The target is the hinge domain of Structural maintenance of chromosomes protein 4 from Saccharomyces cerevisiae, a subunit of condensin. The site spans a beta strand and its neighboring helices and loops.

Target sequence: NGFHGRLGDLGVIDDSFDVAISTACPRLDDVVVDTVECAQHCIDYLRKNKLGYARFILLDRLRQFNLQPISTPENVPRLFDLVKPKNPKFSNAFYSVLRDTLVAQNLKQANNVA

The starting design, an 86-residue minibinder: MPTLPPDERVTARVERDAGGPVLVYIARDGDDEVLRAYIDLPPDAQADAAEERLNDFLESSPPDSFAAFLDLALAAAEREGLIPPV

Predicted structure:
Amino acid sequence: NGFHGRLGDLGVIDDSFDVAISTACPRLDDVVVDTVECAQHCIDYLRKNKLGYARFILLDRLRQFNLQPISTPENVPRLFDLVKPKNPKFSNAFYSVLRDTLVAQNLKQANNVA
Amino acid sequence: MPTLPPDERVTARVERDAGGPVLVYIARDGDDEVLRAYIDLPPDAQADAAEERLNDFLESSPPDSFAAFLDLALAAAEREGLIPPV
Repeated sequence: NGFHGRLGDLGVIDDSFDVAISTACPRLDDVVVDTVECAQHCIDYLRKNKLGYARFILLDRLRQFNLQPISTPENVPRLFDLVKPKNPKFSNAFYSVLRDTLVAQNLKQANNVA
Repeated sequence: MPTLPPDERVTARVERDAGGPVLVYIARDGDDEVLRAYIDLPPDAQADAAEERLNDFLESSPPDSFAAFLDLALAAAEREGLIPPV
């Protein structure tokens, strides 16, 4: 198997930050799978049904990121720190999309969205 | 074993976005794009040169099926250092 669904469904965040994360991270719609074989099966399904678009995160091919907390100005949290993954194995995938993006930077970035 | 529908064409290339290189698979039925799929590739220090070589390889060796395409593209990306070996 190895199909887990869209990244945004694999974690929980406080509703007060949901808009900022959704605005900053369109990649929360990425499909998380374990292996390239799983992605191939999903792509075959999407192609047969002409469903148009998908982006995949392959957990077995994703480099291991350094997830450790960082010092931030004014103790502003990272978006990554605000997400509670439903399973610890998804933490690396969340970091791959969110990196060290800060909440205050996202509010400023939302101001600059075109 | 899944195969491409009649008249469907498959192409692949590497594109770059803010997160690094991305493998793009595009399936077309005639002129109509029926699927566009993206698979992230881990970034490395030589991604631009390896990306160009990978695109040249994929363009010169179009795959016969989606399964063959994805295996070929990932193997070539590994050879070029764009992703770590499995």

All structures and binding outcomes here come from computed models, not measurements. Each variant is compared with the parent, the best design so far.

The P42D variant is predicted to bind better than the starting design, which has no reliable placement on the target. The new loop aspartate rests against the target's R63 and forms a salt bridge with it, plausibly giving the binder an anchor. The change is kept.

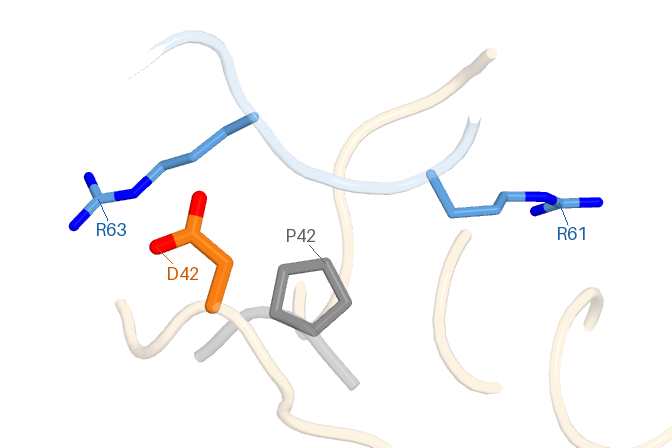
P42D near target R61 and R63, with the old side chain gray, the new one orange and target residues blue. These views use one predicted model apiece and draw its polar contacts as dashes; the discussion ignores those that don't recur across predictions.

Carrying L70I, the modeled complex appears about as stable as the parent's. Either side chain, on the binder's second helix, lies against the target's V36, so the swap seems to preserve the hydrophobic contact. Leucine stays.

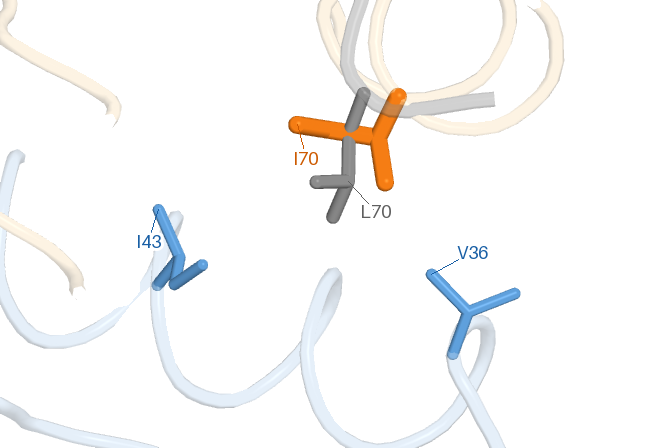
L70I beside target V36 and I43.

In the V34Q variant, the binder's predicted hold is about the same. The valine, on the binder's third strand, only grazes the target's G52. With glutamine the pose is uncertain, so contacts cannot explain the tie. Valine stays.

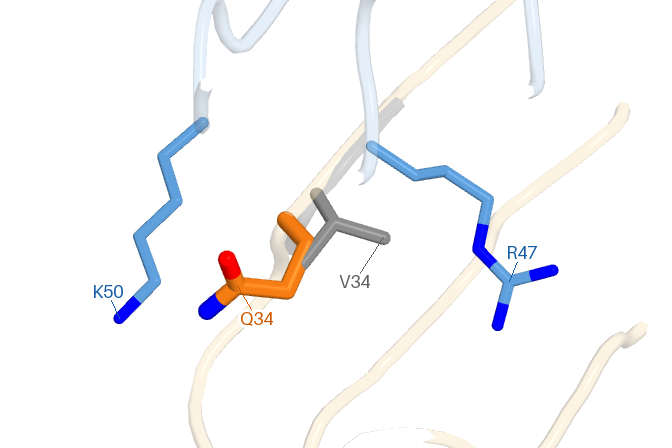
V34Q with target R47 and K50.

Were the binder to take on D40G, binding would be expected to improve. This third-strand aspartate forms a salt bridge with the target's R55 but also sits near the target's negative D30. Glycine gives up both and makes a backbone hydrogen bond with the target's F56. Less repulsion and better strand pairing probably outweigh the lost bridge, and glycine is kept.

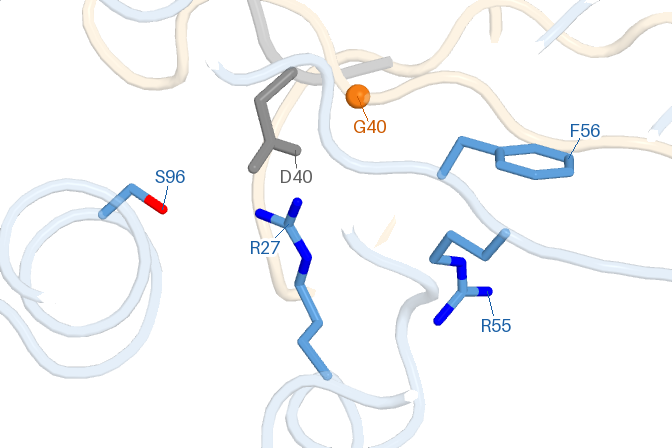
D40G among target R27, R55, F56 and S96.

For G19F with V86A, predicted binding falls below the parent's. In the binder's loops, phenylalanine presses on the target's R27, which glycine hardly reached, and alanine retains valine's contact with the target's R61. Elsewhere, the binder's R36 loses its backbone bond to the target's G52, which may contribute. Neither change can be blamed alone, and both are dropped.

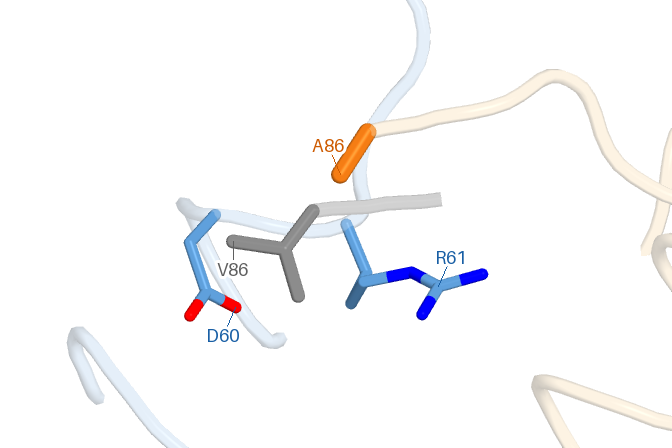
V86A beside target D60 and R61.

With Y38I and D44E, the modeled complex appears more stable. Isoleucine preserves the third strand's packing against target Y53 and R55 and its backbone bonds to target A54 and F56. The loop glutamate keeps a salt bridge to the target's R99 but loses the one to R63. These contacts do not explain the gain. Both changes go forward.

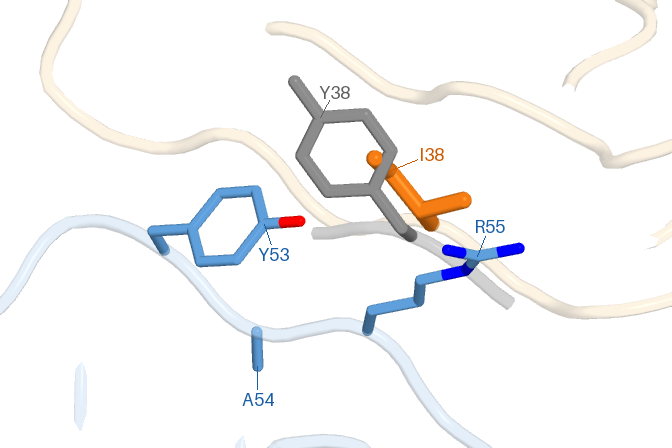
Y38I against target Y53, A54 and R55.

In the G40D variant, the predicted hold is far weaker. Glycine's backbone bond to the target's F56 gives way to a complex with no dependable pose, reinforcing the idea that aspartate suits this spot poorly. Glycine stays.

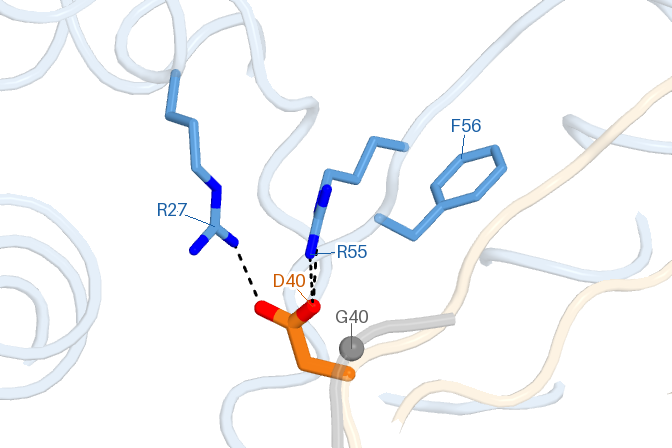
G40D with target R27, R55 and F56.

Were the binder to adopt G19F, D29R, I38Y and V86A, predicted binding would improve greatly. Phenylalanine covers target P26 and R27, while tyrosine and alanine keep their predecessors' contacts. On the second strand, arginine replaces an aspartate that had no steady partner, and sits near the target's likewise positive R47 and K50. The binder's Y25, A27 and A37 gain packing against target I43, R47 and F56, respectively.

That broader contact may explain the gain, though no single change can claim it. All four are kept, including the pair that lost ground earlier.

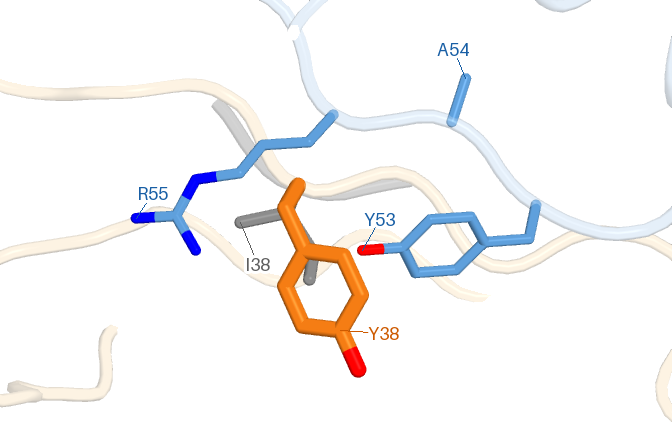
I38Y against target Y53, A54 and R55.

For R29D with L35V, the result is a large predicted loss in binding. Aspartate finds no steady partner, and the shorter valine still touches target L46 and R47 but no longer reaches I43. The packing just gained by binder Y25, A27 and A37 also disappears. Either change could be responsible, and neither is kept.

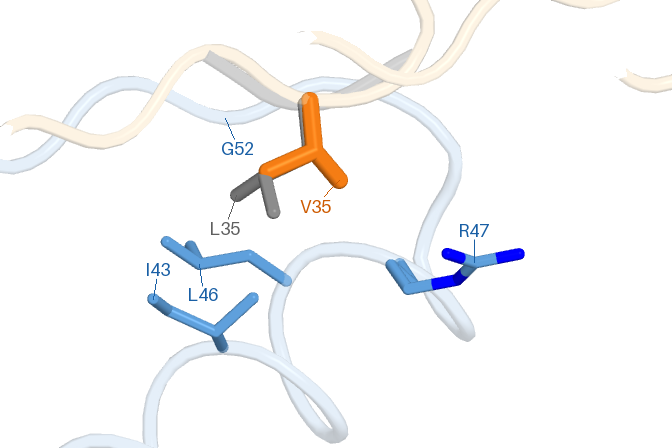
L35V among target I43, L46, R47 and G52.

Carrying R36W, the modeled complex appears far less stable. The arginine's backbone pairs with target G52 and A54, whereas the tryptophan variant cannot be placed reliably. A bulky ring may disrupt strand pairing even though those bonds belong to the backbone. Arginine stays.

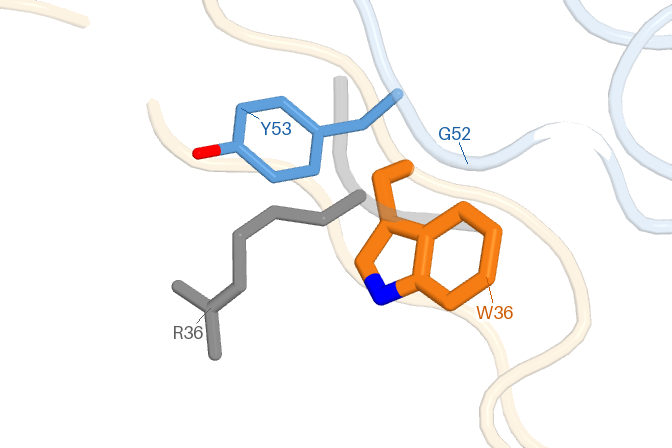
R36W beside target G52 and Y53.

With D17W and L70H, the binder's predicted grip is much weaker. The changes remove an acid that pairs with the target's R55 and put a polar ring where leucine meets target V36 and Q40. No clear pose remains, and the two effects cannot be separated. The parent stands.

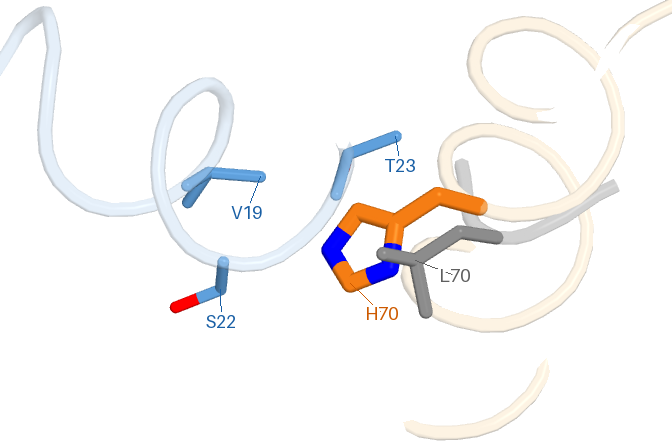
L70H with target V19, S22 and T23, the old binder overlaid on the new pose.

Were the binder to take on E44D, predicted binding would hardly move. The shorter acid stops touching the target's R63 but retains the salt bridge to R99, suggesting that either length serves. Glutamate stays.

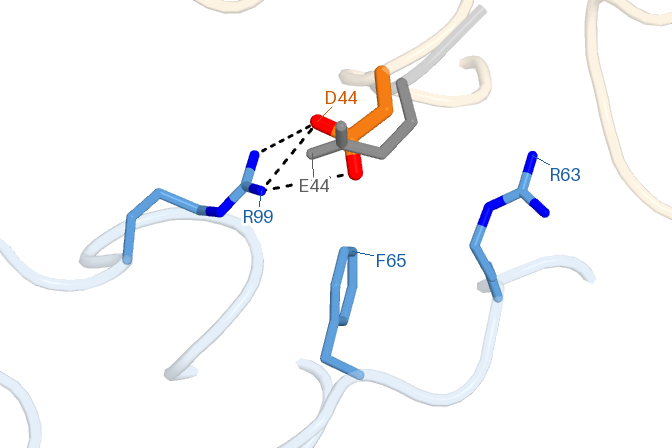
E44D near target R63, F65 and R99.

For V22W with D71A, computed binding is on a par with the parent's. On the second strand, tryptophan lies against target R27 and R55, where valine only brushed R55. Alanine gives up a helix hydrogen bond to the target's Q40, and the binder's D17 loses its bridge to target R55. Gains and losses may cancel, and neither change is kept.

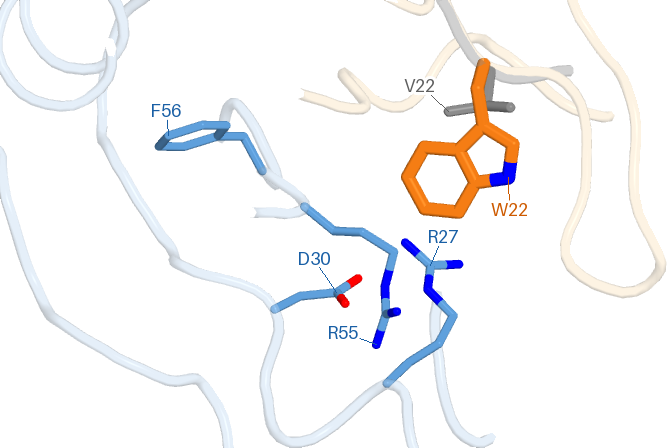
V22W among target R27, D30, R55 and F56.

Carrying E8S, the modeled complex appears far less stable and has no settled pose. This first-strand glutamate forms a salt bridge with the target's R47, which a short, neutral serine cannot replace. The bridge looks like an important anchor, and glutamate stays.

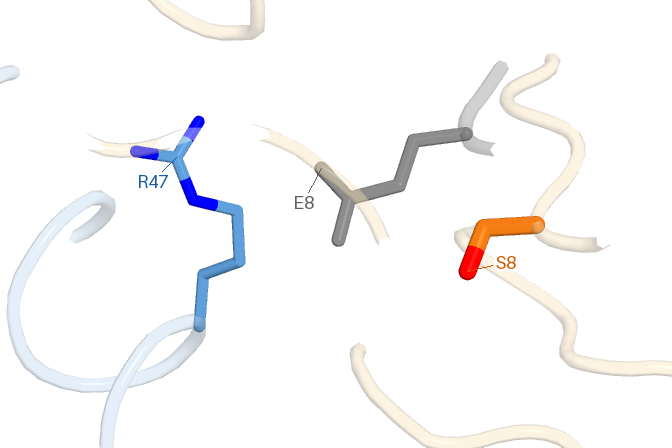
E8S beside target R47.

In the R29E variant, the predicted hold is weaker. Glutamate trades arginine's like-charge contacts for a salt bridge with the target's K50. However, the binder's E8 loses its bridge to target R47, and binder Y25 and A27 lose their packing. An acid here may disturb more valuable contacts than it adds. The change is dropped.

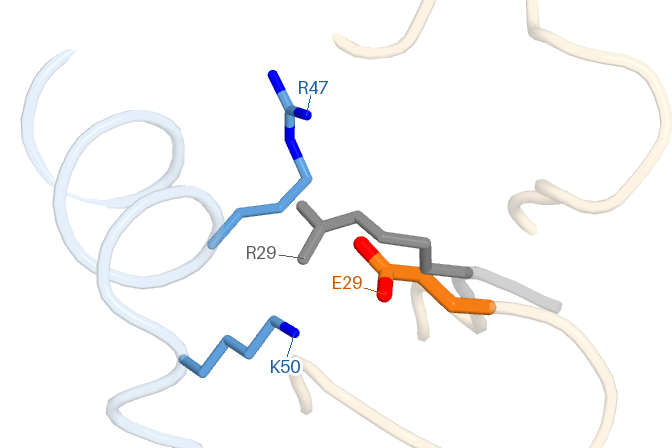
R29E near target R47 and K50.

With R29Q, binding would be expected to stay about the same. Neutral glutamine hydrogen bonds to the target's K50, and the contacts lost with glutamate survive. Avoiding an acid here therefore seems to matter more than having a positive charge. Arginine stays.

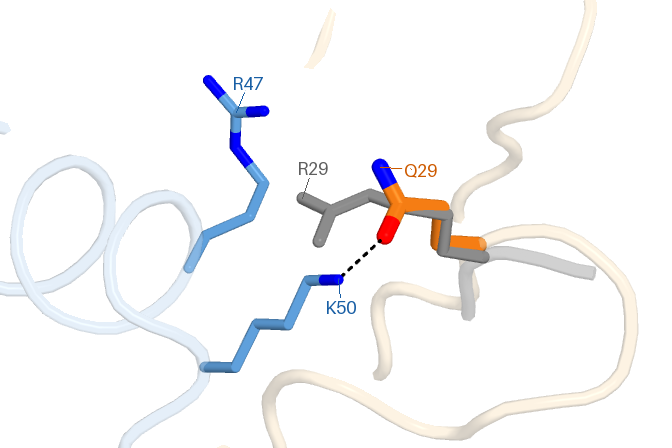
R29Q near target R47 and K50.

For P43Y, I83Y, P85Q and A86D together, predicted binding drops far below the parent's. Binder position 43 loses its packing against the target's F65, and position 85 loses its faint contacts. Binder positions 83 and 86 trade packing against target R61 for hydrogen bonds to the target backbone at R61 and Q64, respectively. The pose also shifts. Lost loop packing is a plausible cause, but no change is isolated, and none is kept.

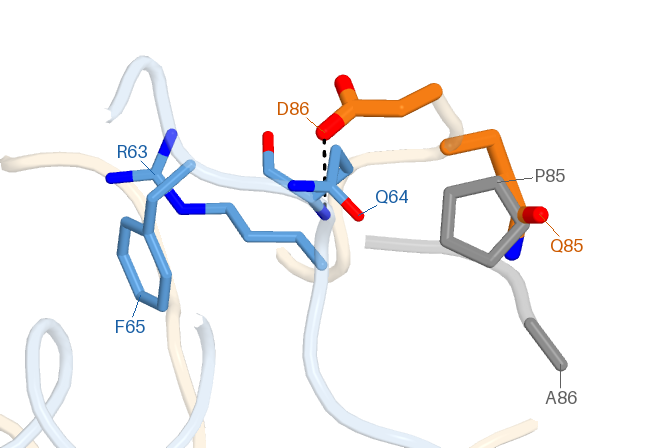
A86D and P85Q with target R63, Q64 and F65, the old binder overlaid on the new pose.

The best design overall is the one produced by G19F, D29R, I38Y and V86A, and it is predicted to bind far better than the start. Its net changes are G19F, D29R, D40G, P42D, D44E and V86A.

Final sequence: MPTLPPDERVTARVERDAFGPVLVYIARRGDDEVLRAYIGLDPEAQADAAEERLNDFLESSPPDSFAAFLDLALAAAEREGLIPPA

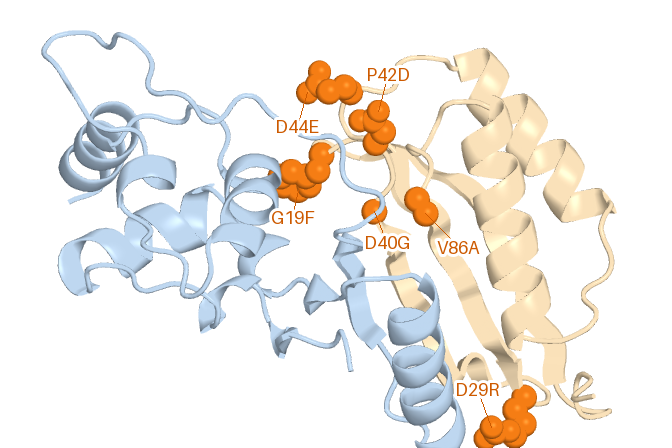
The final complex, with the target pale blue, the binder pale orange and side chains that differ from the start as orange spheres.

The predictions favor a binder that pairs its third strand with the target, using backbone bonds from positions 36, 38 and 40 to target G52, A54 and F56. Glycine suits position 40, while tyrosine and isoleucine make the same contacts at 38. Around that strand, binder acids meet target arginines: E8 with R47, D17 with R55, D42 with R63, and either acid at 44 with R99. The evidence is clearest for E8 and D42.

Nonpolar packing completes the modeled interface, although most of these contacts are never tested singly. Binder F19 meets target P26 and R27, binder Y25 and L35 meet target I43, and leucine or isoleucine at binder position 70 meets target V36. The binder's P43 rests on target F65, and its tail on target R61.

The predictions disfavor aspartate at binder position 40, tryptophan at 36, serine at 8 and an acid at 29, where arginine or glutamine serves better. On this arginine-rich surface, an extra salt bridge appears to help only when it leaves the strand pairing and neighboring contacts intact.